Student: A phenylalanine on one helix of our target, a DUF4913 domain-containing protein from Rhodococcus, lies against three side chains of a 78-residue minibinder.

The target is: MSDEFDPGSDTGEAWPTDASRADDDRDELQDSDTDNETGGAGERADPETRGPYYPNAYRFFADFLAPAYRRKTIDHPAMRWCPSWFLHPEARARVDALWRAWEYLRLDPATGMSVWWKDHADHHMSRLLSPDGTFKDCTPDHRQVHPLPSIAIPTELLALHTADSPVSPA

The starting binder is: GFSEAALDALQAEAERIIEKYGYDPADYDDLFREVYRLKTADDQAVYFANYVLEKVEDPRLADELFDAMFRVYDKYQQ

This is the structural model for those sequences.
Amino acid sequence: MSDEFDPGSDTGEAWPTDASRADDDRDELQDSDTDNETGGAGERADPETRGPYYPNAYRFFADFLAPAYRRKTIDHPAMRWCPSWFLHPEARARVDALWRAWEYLRLDPATGMSVWWKDHADHHMSRLLSPDGTFKDCTPDHRQVHPLPSIAIPTELLALHTADSPVSPA
Amino acid sequence: GFSEAALDALQAEAERIIEKYGYDPADYDDLFREVYRLKTADDQAVYFANYVLEKVEDPRLADELFDAMFRVYDKYQQ
């Protein structure tokens, strides 16, 4: 596993051969696959405290997802992709979700990547590549993305609370 | 492109973020000079995003700069 994280670097070999930062005192999951080096604290010793392999979703896309998820999308009747995908809020959200799931699931050497491909990548990429999805009007160049239309929502509806909302507003 | 008010707000927020992580906002003058020169919001957002992806090494700084720019871009889309 070689992984000098270089957030400013554009690398063509995007296959994640894993972090190579050294650290000890580990739970036993992925202890042997890190050769990280750090200017300070050790890693590898605790997967929950180890920094991400890719520093953000955009590096994840450029260095892993785009090289790995190869599709013919130019002039394709059933698939569409926008080169400026990150201008689409839905695509940013889905690629971010893919990156976060990947960072968690890669720590399970038995089935993590299989779960990631089956449950996350195939689902989200299928939605993004759909010719009637968020990239529908991006031919050949990015077209403005419009939110779902709505009339003004009555204030009474906006003020409703549900007794058991599991999500607190940030 | 983005309105002048939106660009001023983005630059102010970006400079606050840069200082938060201990970096010098003056080192980013070239980024903003080009963003102000570009004519469409799409070109401005693409340039900003590519600049951060290629030039910003601190991932915490990069993440917050992306978020700041996309908050502005997404409001422009409305």

What surrounds that residue?

Tutor: It is F86, and with the target's L87 and Y58 it offers a largely hydrophobic surface to binder helices 3 and 4. Every structure here, and every verdict on whether a swap helps or hurts, is computed rather than measured. Each step alters the template, our best design so far.

Student: Is the Y73->F variant predicted to be a stronger or weaker binder than the template?

Tutor: Much weaker. On helix 4, Y73 rests against the target's L87 and hydrogen-bonds to its H142. Phenylalanine lacks the hydroxyl, and the variant finds no reliable binding position, suggesting that this bond helps anchor the binder.

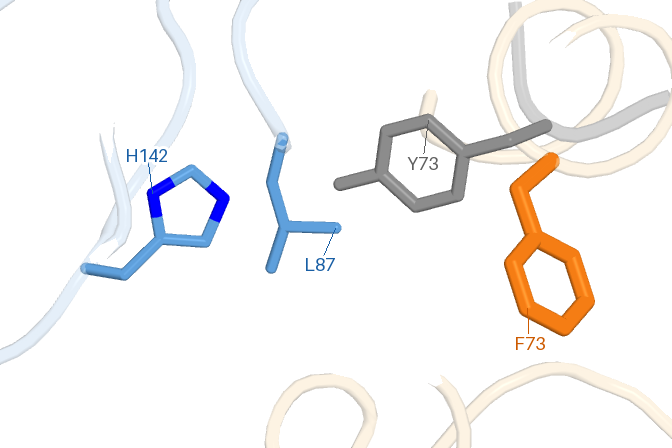
Y73->F near the target's L87 and H142, with the old side chain gray, the new one orange and target residues blue. Throughout, dashed lines are the polar contacts of just the one model drawn; the text counts only contacts that most of the models share.

Student: Any predicted binding penalty from R33->D?

Tutor: None, and no bonus either. Neither residue at this helix 2 position keeps hold of the target, which probably makes the charge reversal harmless. The binder's L53 gains a backbone hydrogen bond to the target's R59, without evident benefit.

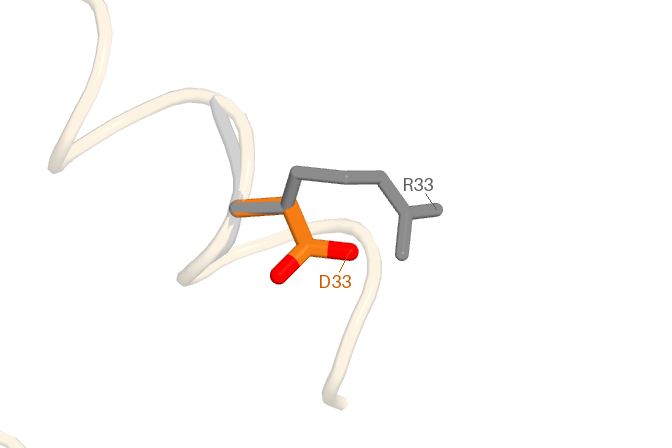
R33->D, with the old binder overlaid on the new pose and no target residue close enough to draw.

Student: Is the P59->L variant predicted to bind more strongly?

Tutor: No, it appears to bind more weakly. Both residues touch the target's P55 from helix 4, but with leucine the binder shifts and its L53 leaves the target's Y58. Compact, rigid proline may seat this end of the helix better.

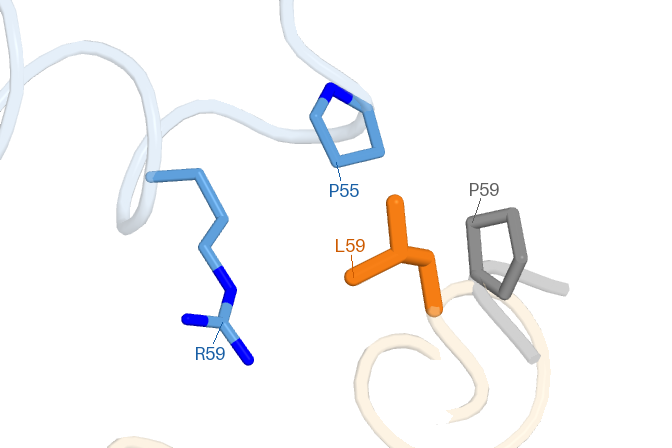
P59->L beside the target's P55 and R59.

Student: Which direction does predicted affinity move with K55->L?

Tutor: Nowhere much, although the binder repositions. Neither side chain on helix 3 has a lasting partner on the target, so the added hydrophobic surface presumably goes unused.

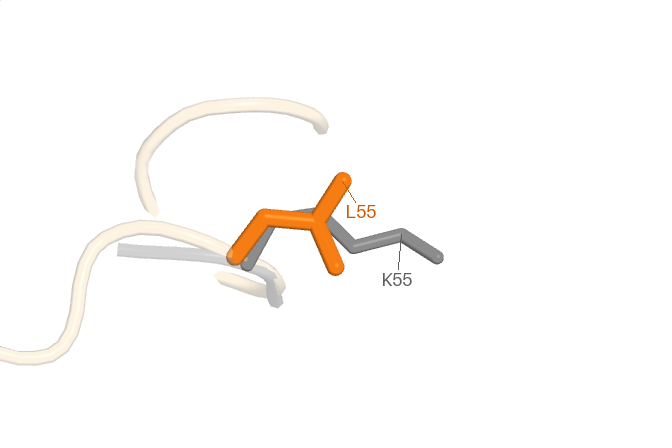
K55->L, with no target residue near enough to show.

Student: With E54->K, is modelled binding tightened or loosened?

Tutor: Seemingly neither. This helix 3 position forms no stable contact with either charge.

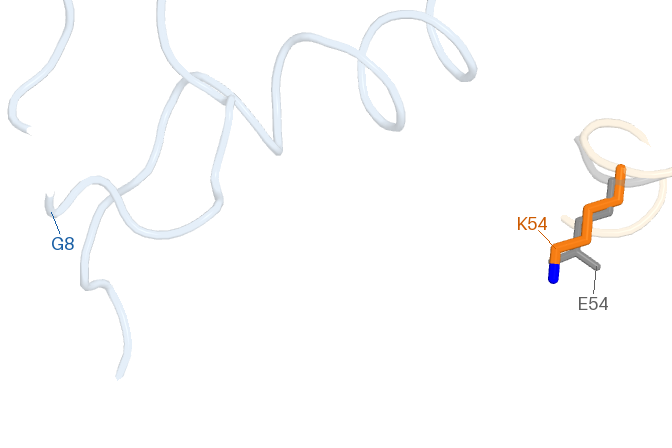
E54->K with the target's G8.

Student: Is F70->D expected to make a stronger or weaker binder?

Tutor: Far weaker, with no dependable pose. From helix 4, F70 nestles among the target's Y58, F86 and R92. Aspartate removes that broad ring and would put a charge beside two aromatics, a cost the nearby arginine apparently cannot offset.

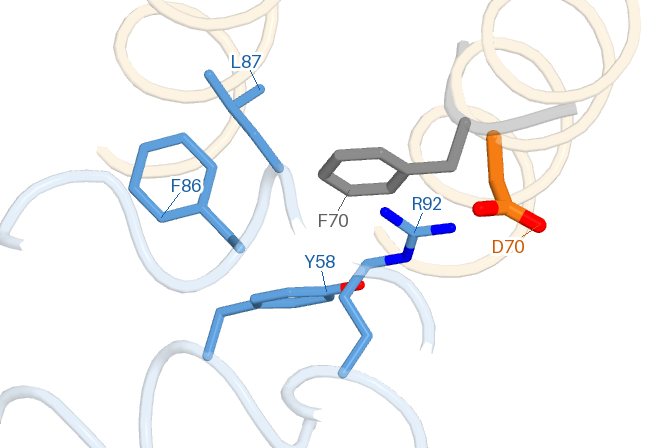
F70->D overlaid on the earlier pose, with the target's Y58, F86, L87 and R92.

Student: Any computed penalty from A45->P?

Tutor: Yes, a heavy one, and the binder's placement becomes uncertain. A45 only grazes the target's L87, but it sits within helix 3. Proline cannot donate a backbone hydrogen bond and probably distorts the helix carrying the binder's D42, V46 and A49, which cover the target's F86 and L87.

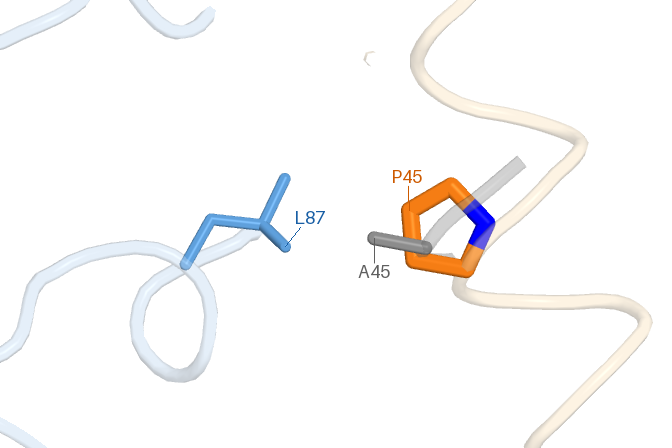
A45->P next to the target's L87.

Student: Does L53->A bind more strongly in the prediction?

Tutor: No, more weakly. L53 reaches from helix 3 to the target's Y58 and R59. Alanine seems too short: those contacts vanish and the binder moves.

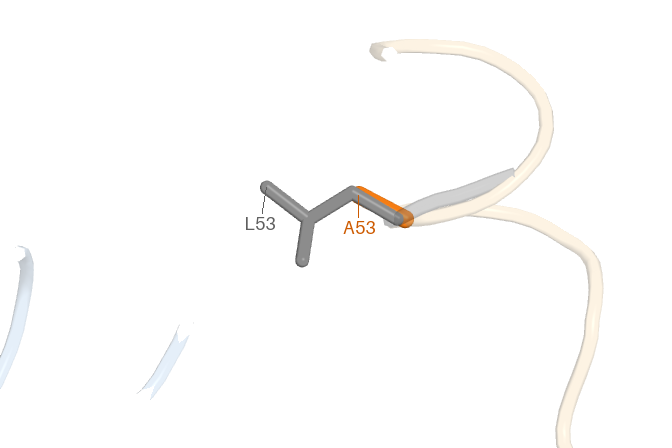
L53->A, with the old binder superposed on the new pose and no target residue in drawing range.

Student: Which way does expected affinity go with E57->S?

Tutor: It stays put. Neither residue in this binder loop engages the target consistently. The backbone bond from the binder's L53 to the target's R59 appears again, still without a payoff.

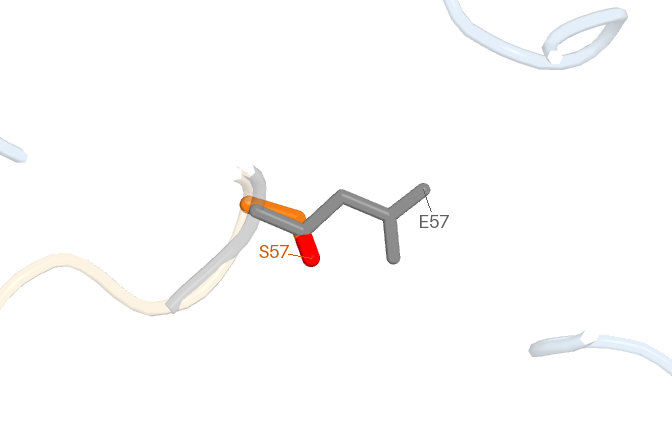
E57->S, with the old binder laid over the new pose and no target residue nearby to show.

Student: Does Y76->S tighten or loosen predicted binding?

Tutor: It tightens it, by the look of it, and this becomes the template. Y76 on helix 4 just brushes the target's Q144, while serine holds nothing steadily. The backbone bond from L53 to the target's R59 forms, but it also accompanies neutral swaps, so the contacts leave this gain unexplained.

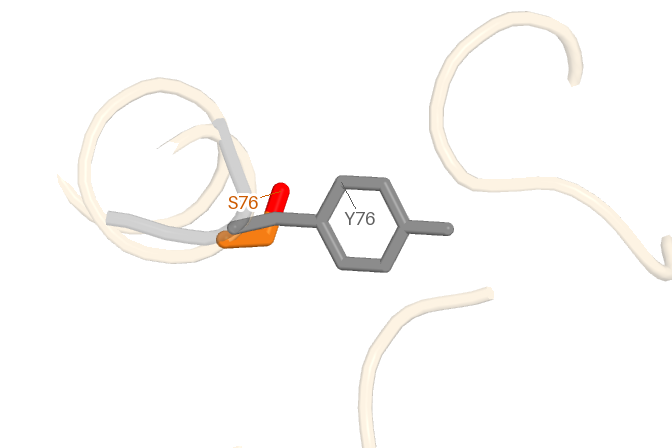
Y76->S, with no target residue close enough to display.

Student: Is D74->Y predicted to be stronger or weaker than this new template?

Tutor: Much weaker. D74 on helix 4 forms a salt bridge with the target's R92. Tyrosine instead lies against the target's L87, H88, P89 and R92 and hydrogen-bonds to its F86 backbone, while the binder's D67 takes over pairing with R92. These new contacts apparently cannot replace the original charge pair.

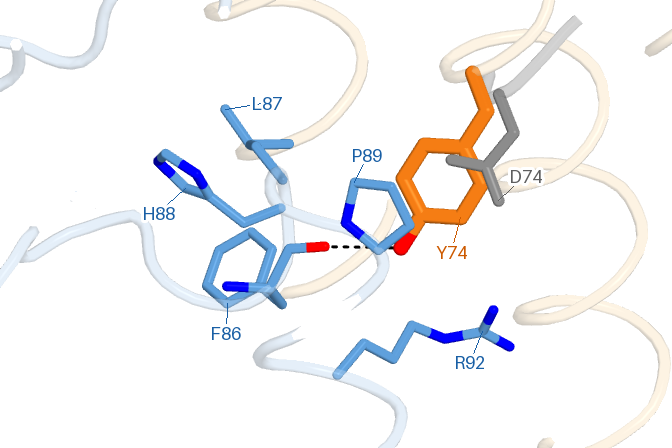
D74->Y among the target's F86, L87, H88, P89 and R92.

Student: Any modelled penalty from F66->L?

Tutor: None, nor any bonus. Leucine preserves this helix 4 position's contact with the target's Y58, so an aromatic ring seems optional. The template keeps F66.

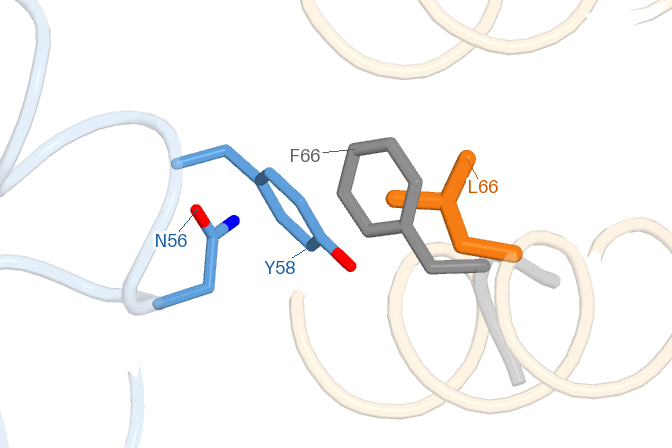
F66->L beside the target's N56 and Y58.

Student: Is the L53->F variant computed to bind more strongly?

Tutor: Yes, far more strongly, so it is carried forward along with S76. Phenylalanine retains leucine's contacts with the target's Y58 and R59, including the backbone bond, and also reaches A14, W15 and A62. The binder resettles, its A49 meeting the target's F86 once more. The larger ring plausibly fills space between the target's loop and helix that leucine leaves open.

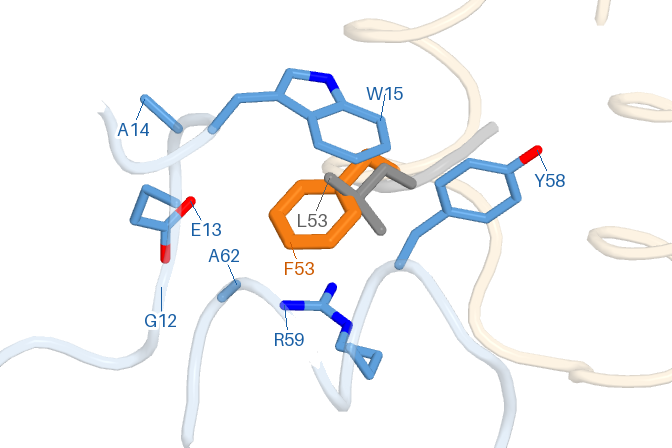
L53->F with the target's A14, W15, Y58, R59 and A62.

Student: Where does predicted affinity move with D74->I?

Tutor: Sharply downward. Aspartate now touches the target's P89 as well as pairing with R92; isoleucine merely skims Q144. As the binder shifts, its D42 and V46 lose the target's L87 and its F53 loses W15, although F66 picks up R92 and F70 picks up L87. Both uncharged replacements thus point to the salt bridge's importance.

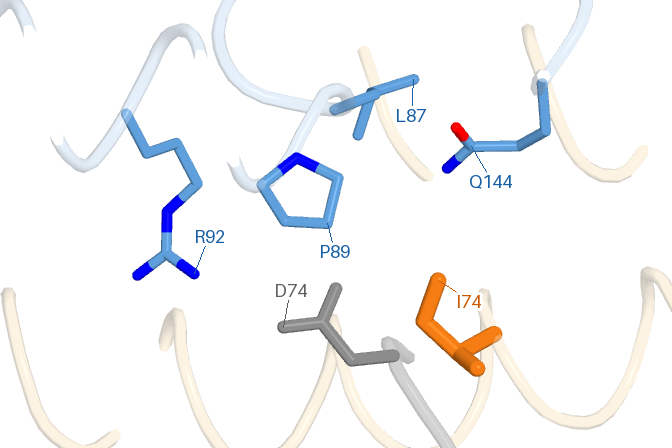
D74->I near the target's L87, P89, R92 and Q144.

Student: With F53->Q, is expected binding tightened or loosened?

Tutor: Loosened, it seems. Glutamine only flanks the target's R59 and A62 lightly, abandoning the ring's wide footprint. The pose changes, separating the binder's A49 from F86 and breaking its Y73 bond to H142. A flexible, polar side chain looks ill suited to this hydrophobic spot.

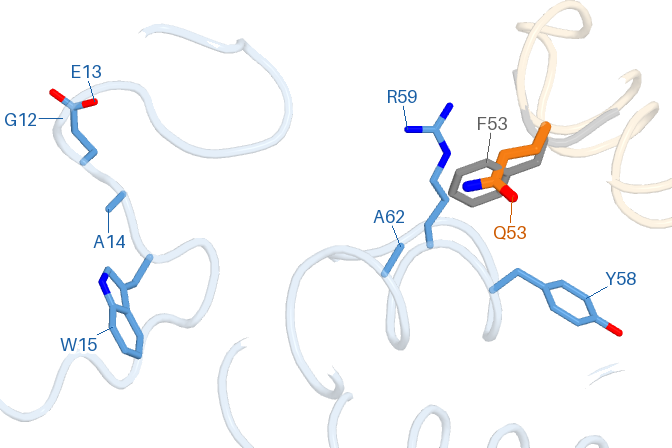
F53->Q with the target's A14, W15, Y58, R59 and A62.

Student: Is Y73->L a stronger or weaker binder by prediction?

Tutor: Weaker by a wide margin. Leucine still meets the target's L87 but cannot hydrogen-bond to H142, and the binder is displaced. As with phenylalanine, hydrophobic bulk alone seems insufficient here.

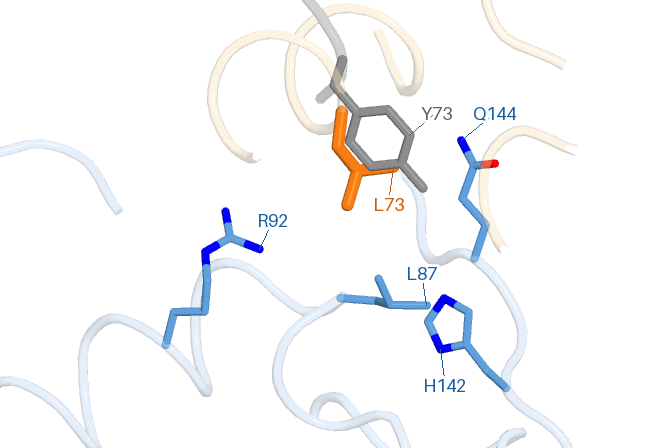
Y73->L near the target's L87, R92, H142 and Q144.

Student: Any predicted penalty from F66->I?

Tutor: Yes, a large one. Isoleucine loses the target's Y58 and the binder slides: its A49 leaves F86, and its F53 loses both W15 and the backbone bond to R59. Leucine is tolerated in the earlier template, so isoleucine's branching next to the backbone may be at fault, though the different residue at binder position 53 could also matter.

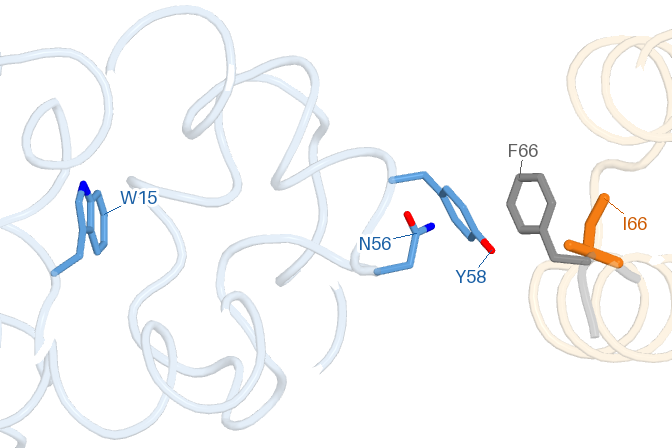
F66->I with the target's W15, N56 and Y58.

Student: Which design comes out best overall?

Tutor: The one carrying L53->F/Y76->S, with a confidently modelled interface and far better predicted binding than the start.

Its sequence is: GFSEAALDALQAEAERIIEKYGYDPADYDDLFREVYRLKTADDQAVYFANYVFEKVEDPRLADELFDAMFRVYDKSQQ

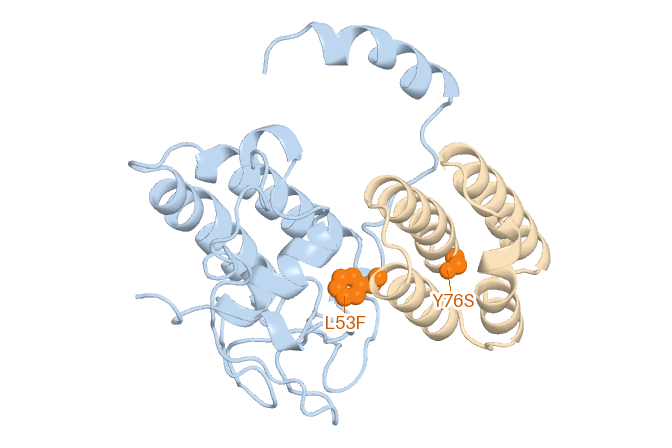
The whole final complex, target pale blue and binder pale orange, with L53->F/Y76->S as orange spheres.

Student: So what does this target want from a binder?

Tutor: The predictions favor hydrophobic packing secured by precise polar contacts. On the binder, that means a large ring at 53 for the target's W15, Y58 and R59, phenylalanine at 70 for Y58, F86 and R92, and phenylalanine or perhaps leucine at 66 for Y58. They favor tyrosine at 73 for its bond to the target's H142, aspartate at 74 opposite R92, proline at 59 against P55, and serine over tyrosine at 76. The binder's D42, V46 and A49 cover the target's F86 and L87, and its D63 hydrogen-bonds to N56, though none of those four is tested by a swap.

Binder positions 33, 54, 55 and 57 look tolerant. The predictions argue against proline at 45, small or polar residues at 53, isoleucine at 66, aspartate at 70, and giving up either the hydroxyl at 73 or the negative charge at 74.